# A helical minibinder against phage baseplate assembly protein V

The starting design was a 92-residue helical minibinder that rested its second and fourth helices against phage baseplate assembly protein V, from the Terrabacteria group. All structures and effects described here were computed, with each predicted complex judged at its interface, and none was measured.

Target sequence: MRDAIRIGIVSSVDYTNGTVQVLFGDRDNSVSKDLYVLSFEYDMPSAGDYVLCAFLPHGGGEGFCLGKYFNNENKPIETGNIFRKDIMDEAYVKYEKSTKTLIISADNIRLDGNIDINGDLVVSGNINALGSVTASNIP

Starting binder sequence: PSFRERIEAIRRKYVKPIREERDNERTLRKMAYFHGEINDVLSEIDSEEEVKALMAEVMEFPESFPEQYRAVAKEHLRQIERMVLRNLRARQ

Backbone model:
């Protein structure tokens, strides 16, 4: 009889098809068939990640990888009254409730489209505009 | 480095630690990293012949693992080879 919910360790990743294979260390050490990762976004787990998996009830080994969970090998990078989504290469998006501040952090940020800012803008570096800049009070 | 040199580096990094590990969970975790790194290297190769040649060498590595892990390690390597070749063919 196969459990409907299992915890295992990701051991191979098919980045093209959005699947992983997972090692389970229960009674008999085993490797899963291809398990589809939930597609909220493209954010594949890595080898060594502990993941929760769910299996369909007919015993054919068909199932899904529900994703990573916090544990001793995967602790939160930052805790407290915040929302934080880590991306790659130390990029992240975070909201701190205590300061009511949204932080978007990466080496490079590109915004394509029109931007409407209702508030002040502070720039520590240069501004290079290829078009016109107009304001009611430019020295 | 060449793909072969990267595969040999993976062998040196993981085979002895897996052989010497006594805890089941820690062994499986080391195996997951081993298989993941093999998968990463083979997925970069554009030649089916080279993938098959290197996997034939890699398939010998689990012979050094503790006996209870050899079969699952080899089955996993076969699954990796099938996936790599499938994806290589799809990008032709």
């Amino acid at each position: 009889m196969r459990d409907a919910i299992r915890i295992g360790i990701v051991s191979s990743v098919d980045y093209t098809n959005g699947t992983v294979q997972v090692l389970f260390g229960d009674r008999d050490n085993s490797v899963s068939k291809d398990l589809y990762v939930l597609s909220f976004e493209y954010d594949m787990p890595s080898a060594g990640d502990y993941v929760l998996c769910a299996f369909l009830p007919h015993g054919g080994g068909e199932g899904f990888c529900l994703g990573k969970y916090f544990n001793n090998e995967n602790k939160p990078i930052e805790t407290g009254n915040i929302f934080r989504k880590d991306i790659m290469d130390e990029a992240y998006v975070k909201y701190e409730k205590s300061t009511k501040t949204l932080i978007i952090s990466a080496d490079n940020i590109r915004l394509d489209g029109n931007i409407d800012i209702n508030g002040d803008l502070v720039v520590s570096g240069n501004i290079n505009a290829l078009g016109s800049v107009t304001a009611s009070n430019i020295p | 480095p060449s793909f072969r040199e990267r595969i040999e580096a993976i062998r040196r990094k993981y085979v002895k630690p897996i052989r010497e590990e006594r805890d089941n969970e820690r062994t499986l975790r080391k195996m997951a990293y081993f298989h993941g790194e093999i998968n990463d290297v083979l997925s970069e190769i554009d030649s089916e012949e080279e993938v098959k040649a290197l996997m034939a060498e890699v398939m010998e590595f689990p012979e050094s693992f503790p006996e209870q892990y050899r079969a699952v390690a080899k089955e996993h390597l076969r699954q990796i080879e099938r996936m790599v070749l499938r994806n290589l063919r799809a990008r032709q």

Helix 2 lay across the target's strands. Its Glu25 and Arg29 met target Tyr50, with Arg29 also forming a salt bridge to target Glu73. Further along, binder Ala32 sat on target Ile9 and Ser11, and binder Gly36 made a backbone-to-backbone hydrogen bond with that serine. Helix 4 ran from the target loop spanning Asn29 to Val31, past Ser12 and Gln21, to the acidic Asp14 and Asp34. Each mutant was made from, and compared with, the best design at that point, called the working design.

## Polar contacts along helices 2 and 4

The first mutant, with glutamine in place of Asn39, underperformed in silico. The longer amide still packed on target Ser12 and hydrogen-bonded to the backbone of target Val13. Elsewhere, binder Asn87 lost its hydrogen bond to target Asn17, but the contacts offered no firm explanation for the decline.

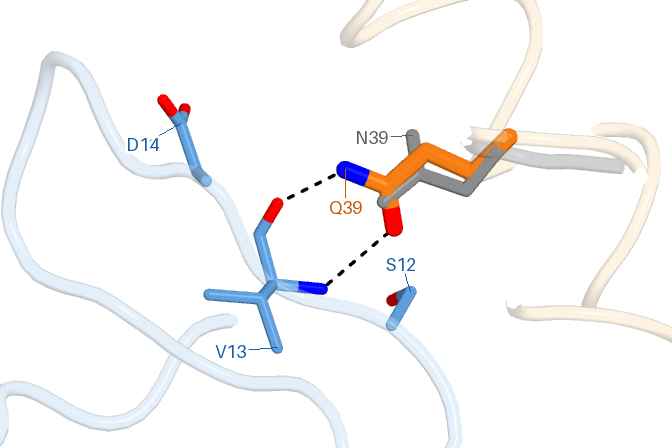
Glutamine in place of Asn39 near target Ser12, Val13 and Asp14, with the old side chain gray, the new one orange and target residues blue. Each close-up shows one of several predicted models, with close polar atoms joined by dashes; only those that persist from model to model count as bonds in the text.

Glutamate in place of both Leu28 and Gln79 was strongly disfavored by the calculation. Position 28 left target Asn29 for Leu23 and Gly25, setting a charge against a largely nonpolar patch. Position 79 still touched target Gln21 but no longer hydrogen-bonded to it, perhaps because a carboxylate lacks the amide's donor group. Either mutation could have been responsible.

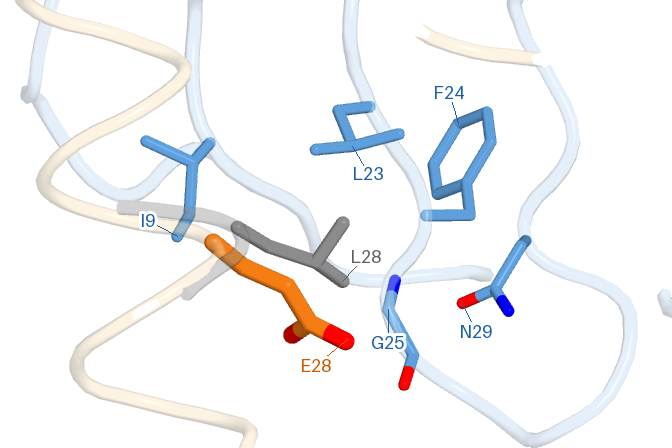
Glutamate in place of Leu28, with target Ile9, Leu23, Gly25 and Asn29.

Aspartate in place of Glu25, together with tyrosine in place of Gln79, was expected to reduce affinity. The shorter acid gave up both the packing and the hydrogen bond with target Tyr50, and only grazed target Ile9. The tyrosine stayed against target Gln21 but hydrogen-bonded to target Asp34 instead, while binder Leu28 gained contact with target Gly25. The new contacts apparently did not make up for those lost.

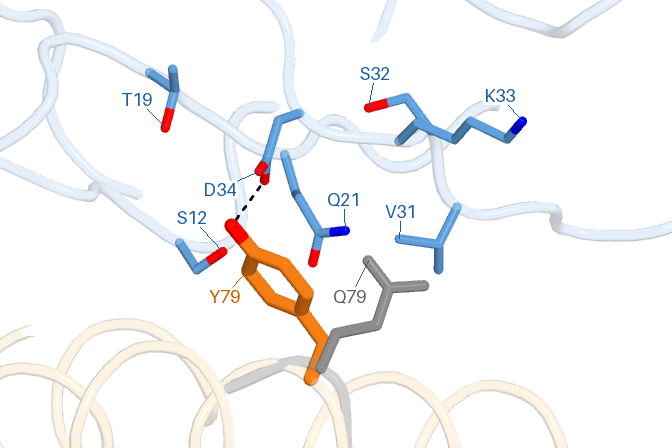
Tyrosine in place of Gln79, with target Gln21, Val31 and Asp34.

Arginine in place of Glu25 left predicted affinity essentially unchanged. Despite the reversed charge, it packed on and hydrogen-bonded to target Tyr50 as the glutamate had. This suggested that reach and hydrogen-bonding ability mattered more here than the sign of the charge. The working design kept its glutamate.

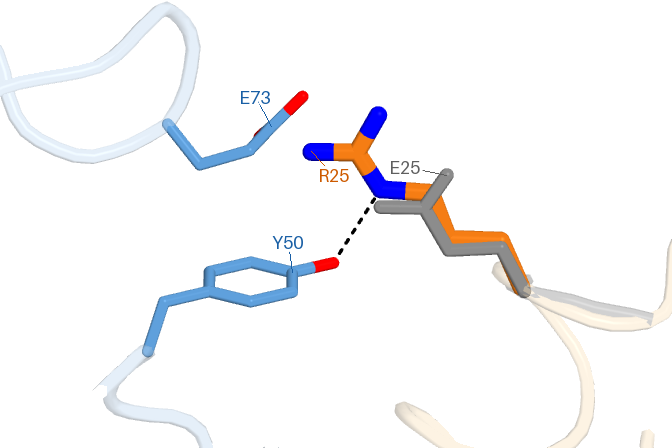
Arginine in place of Glu25, with target Tyr50 and Glu73.

A mutant with phenylalanine in place of Asn24 and glutamate in place of Asn39 underperformed severely in silico. Previously, Asn24 had just brushed target Gly25 and Asn29, and Asn39 had met target Ser12 and the Val13 backbone. The mutant could not be placed reliably on the target, so its contacts were unknown. A bulky ring at the rim or an acid near target Asp14 might each have been unwelcome.

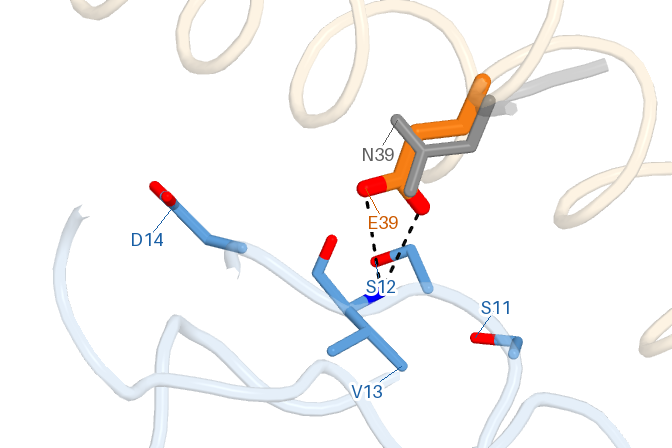
Glutamate in place of Asn39, with target Ser11, Ser12, Val13 and Asp14.

## Around target Ser11, Ser12 and Gln21

Phenylalanine in place of Tyr33, combined with asparagine in place of Gln79, was favored by the calculation. The ring still lay on target Ala47 and Gly48, a small nonpolar surface that seemed not to need the hydroxyl. The shorter amide preserved the packing and hydrogen bond with target Gln21, and binder Arg29 gained contact with target Ile9. Neither mutation could be credited alone, and both passed into the new working design.

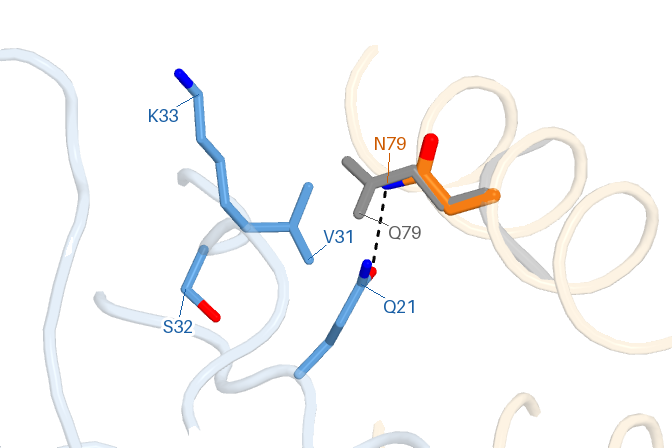
Asparagine in place of Gln79, with target Gln21, Val31, Ser32 and Lys33.

Glutamine in place of His76 was expected to enhance affinity. Like the histidine in the working design, it hydrogen-bonded to target Ser11 and Ser12 and packed against Ser11 and Val31. Binder His35 also gained a hydrogen bond to target Ser11. A flexible amide may have fitted these hydroxyls more comfortably than a rigid ring did. Gln76 was carried forward with Phe33 and Asn79.

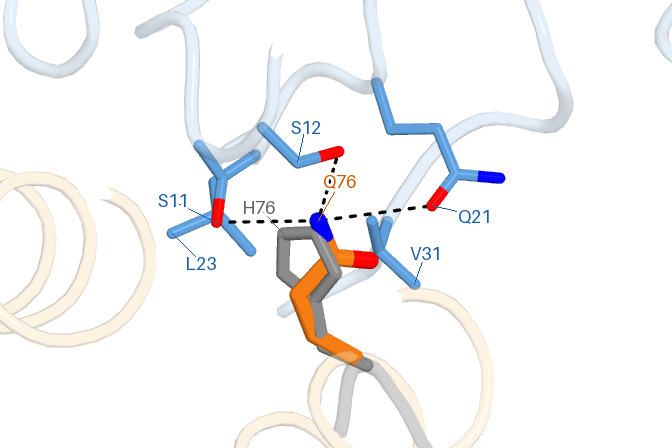
Glutamine in place of His76, with target Ser11, Ser12, Gln21 and Val31.

Glutamate in place of Asp40, with alanine in place of Met55, made no appreciable difference in silico. Neither position, in helices 2 and 3 respectively, held a steady contact with the target before or after, and the pair was not adopted.

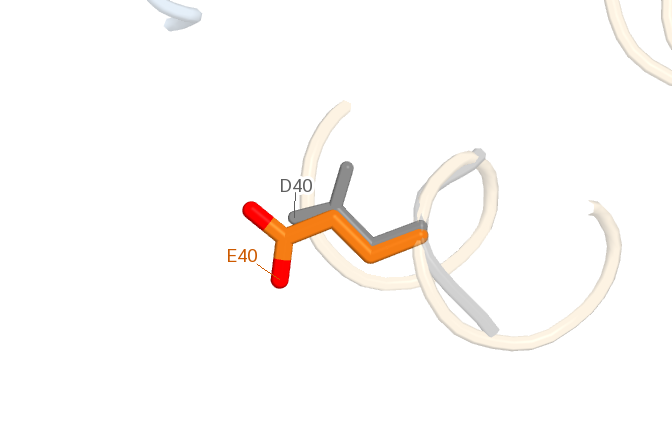
Glutamate in place of Asp40, with no target residue close enough to draw.

The calculation was indifferent to serine in place of Pro1 together with glutamine in place of Asn39. The amino terminus remained free of the target, and position 39 kept its hydrogen bond to the target's Val13 backbone. Binder Arg86 lost its salt bridge to target Asp34, and binder Asn87 again lost its bond to target Asn17, without evident cost. The working design stayed as it was.

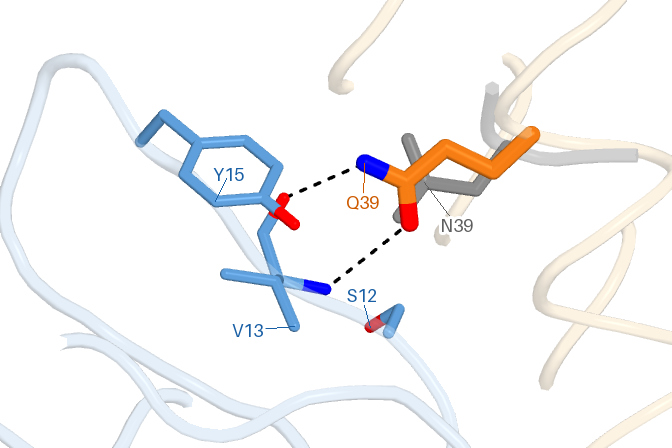
Glutamine in place of Asn39, with target Ser12, Val13 and Tyr15.

Asparagine in place of both Gln76 and Met83 performed on a par with the working design in silico and was not retained. Asn76 hydrogen-bonded to target Ser11 and Gln21 rather than Ser11 and Ser12, keeping its packing on Val31 but not on Ser11. Position 83 traded packing on target Asp14 for a hydrogen bond to target Asp34. Binder Asn39 came to rest on target Ser12, while binder His35 lost its bond to Ser11. The gains and losses may have cancelled.

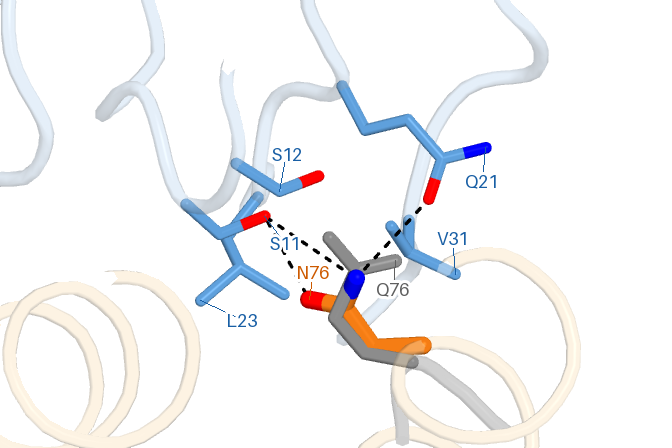
Asparagine in place of Gln76, with target Ser11, Ser12, Gln21 and Val31.

Glutamine in place of Asn39, now alone on the updated working design, was expected to leave affinity about the same. The bond to the target's Val13 backbone persisted, and binder Met83 gained contact with that valine. Binder Ala32, Arg86 and Asn87 lost their contacts with target Ile9, Asp34 and Asn17, respectively. Because the Asn17 bond vanished in every Gln39 mutant, its loss alone could not explain the first mutant's decline. Asn39 was kept.

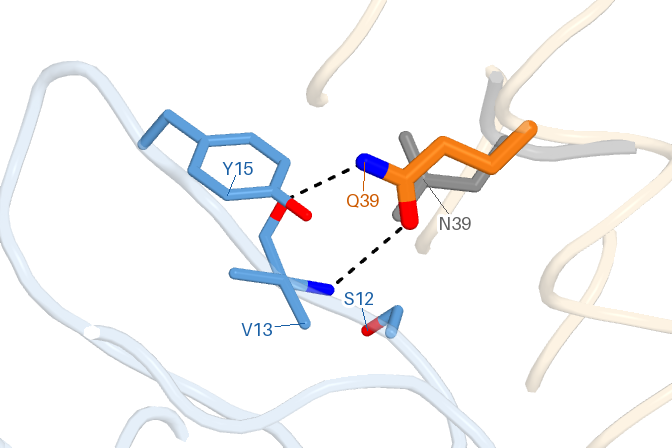
Glutamine in place of Asn39, with target Ser12, Val13 and Tyr15.

## The Ile9 patch, the Asn29 loop and the periphery

Glutamate in place of Ala32, along with glutamine in place of Ile80, was expected to reduce affinity sharply. The alanine had packed on target Ile9 and Ser11, and the isoleucine on target Ser12. In the mutant the binder adopted a different pose, with Glu32 against target Tyr50, Asn71 and Asn72, and Gln80 scarcely reaching target Glu73. The original site probably could not accommodate one or both polar replacements.

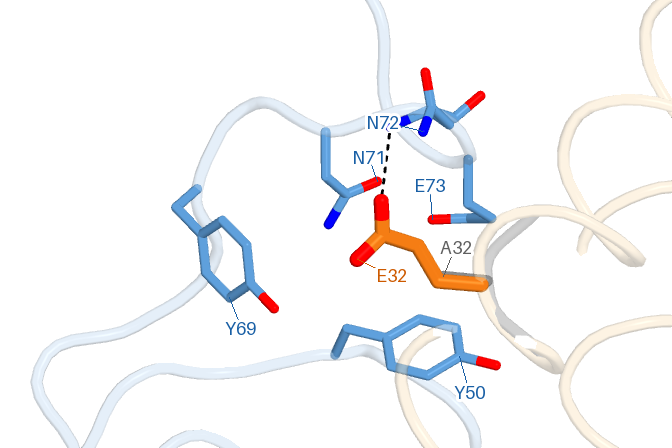
Glutamate in place of Ala32, with the old binder laid onto the new pose, near target Tyr50, Asn71, Asn72 and Glu73.

Glutamate in place of Gln68 was neither favored nor disfavored by the calculation. The glutamine had made only glancing contact with target Asn29, whereas the glutamate hydrogen-bonded to it through its own backbone, which required no particular side chain. The salt bridge from binder Arg86 to target Asp34 was lost, and the mutation was set aside.

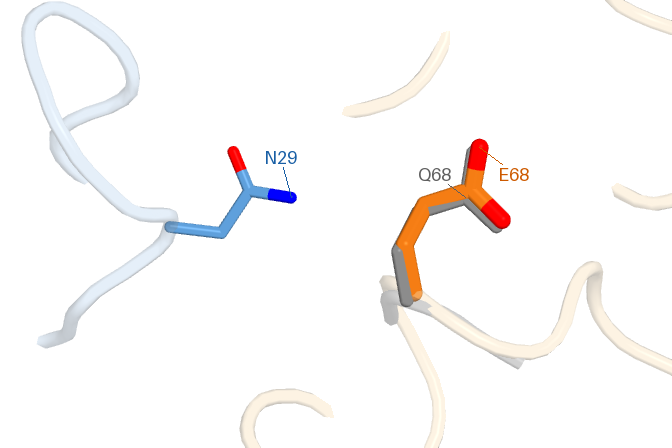
Glutamate in place of Gln68, beside target Asn29.

With threonine in place of Ser2, predicted affinity held steady. Neither residue made lasting contact with the target from the binder's amino-terminal loop, and the serine remained.

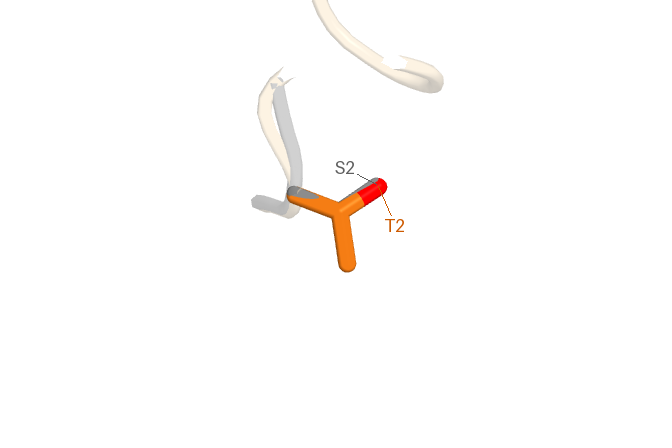
Threonine in place of Ser2, with no target residue close enough to draw.

Histidine in place of Leu28 was disfavored by the calculation. Where leucine had packed on target Asn29, histidine hydrogen-bonded to it and leaned on target Gly25, while binder Met31 gained contact with target Leu23. As with the earlier glutamate, a polar replacement gave up the packing on Asn29, which suggested that nonpolar contact was worth more here than an added hydrogen bond.

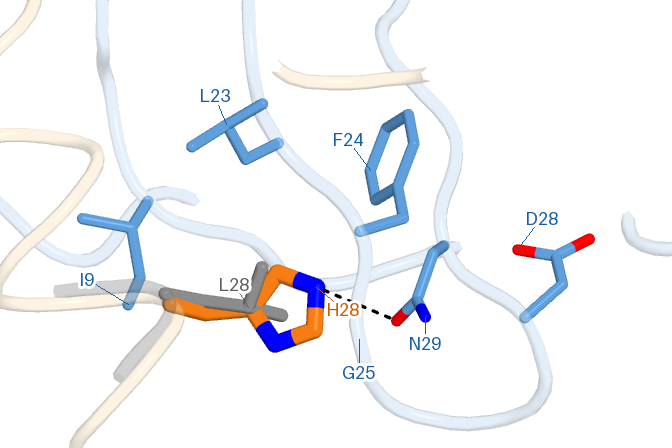
Histidine in place of Leu28, with target Leu23, Gly25, Asp28 and Asn29.

Valine in place of Ile10 matched the working design in silico. This helix 1 position had no steady target contact with either side chain. Binder Met83 picked up contact with target Val13 to no apparent benefit, and the isoleucine was kept.

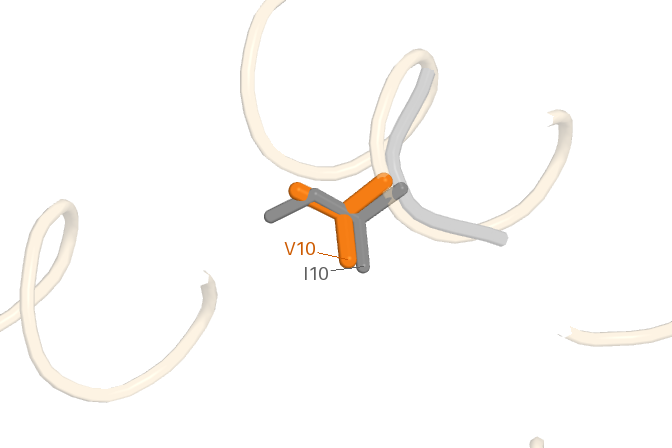
Valine in place of Ile10, with no target residue close enough to draw.

Alanine in place of Pro17, paired with asparagine in place of Gln76, had little predicted effect on affinity and was not adopted. Position 17 stayed clear of the target. Asn76 retained the hydrogen bond to target Ser11 and the packing on Val31, but lost the Ser12 bond and the Ser11 packing. The bond from binder His35 to target Ser11 disappeared again, so it was unlikely to be the whole reason for the earlier gain from Gln76.

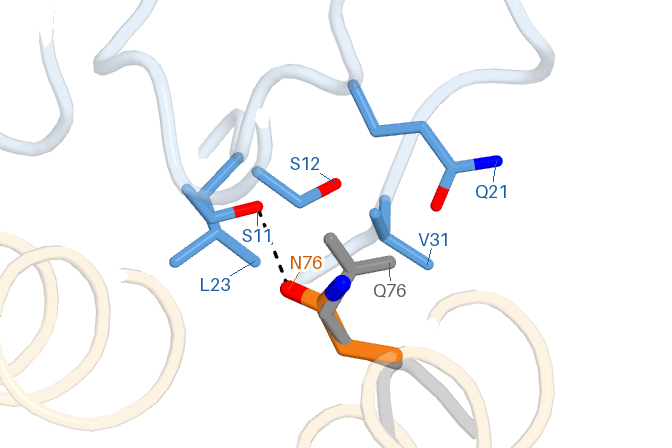
Asparagine in place of Gln76, with target Ser11, Ser12, Gln21 and Val31.

Proline in place of Ala32 underperformed by a wide margin in silico. It kept the contacts with target Ile9 and Ser11 and added Leu23, while binder Asn87 reached target Thr16. However, binder Glu25 lost its hold on target Tyr50, and binder Leu28 slid from target Asn29 to Gly25. Proline cannot donate a helical backbone hydrogen bond, and it probably distorted helix 2 enough to displace these residues.

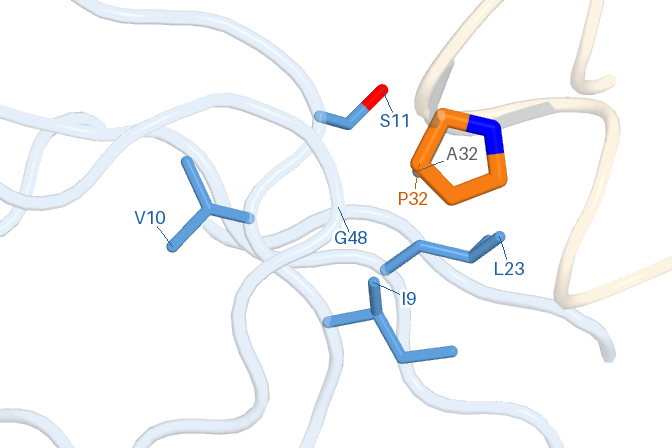
Proline in place of Ala32, with target Ile9, Ser11, Leu23 and Gly48.

## The resulting interface

The best design overall carried phenylalanine in place of Tyr33, glutamine in place of His76 and asparagine in place of Gln79. It far outperformed the starting design in silico, and its interface was predicted with confidence.

Final binder sequence: PSFRERIEAIRRKYVKPIREERDNERTLRKMAFFHGEINDVLSEIDSEEEVKALMAEVMEFPESFPEQYRAVAKEQLRNIERMVLRNLRARQ

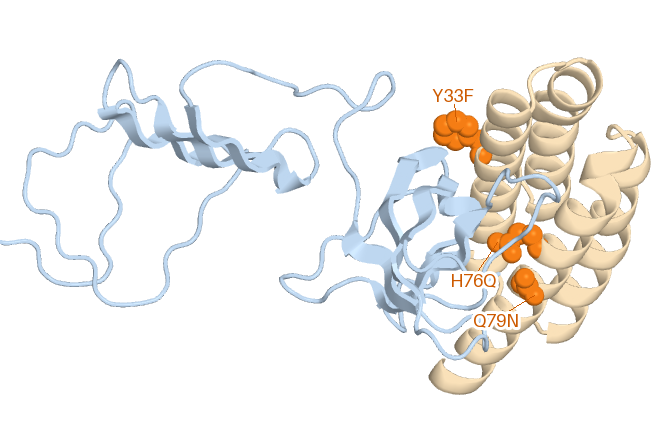
The whole final complex, with the target pale blue, the binder pale orange and the side chains that differ from the start as orange spheres.

On helix 2, the predictions favored a long polar side chain at binder position 25 to reach target Tyr50, leucine at 28 against target Asn29, and a small, helix-compatible alanine at 32 over target Ile9 and Ser11. Phenylalanine at 33 suited target Ala47 and Gly48, and an amide at 39 met the target's Val13 backbone, with glutamine offering no advantage over asparagine. Binder Arg29 and Gly36 also carried the interface, though neither was varied.

On helix 4, they favored neutral amides: glutamine at 76 facing target Ser11 and Ser12, with asparagine apparently tolerated, and asparagine at 79 facing target Gln21. Binder Ile80 packed on target Ser12, and binder Arg86 and Asn87 paired with target Asp14.

The calculations argued against histidine at binder position 28 and proline at 32. With less certainty, since these came in pairs, they also argued against acids at 28, 32, 39 and 79, aspartate at 25, bulky rings at 24 and 79, and glutamine at 80. Mutations away from the contact surface offered no predicted gain.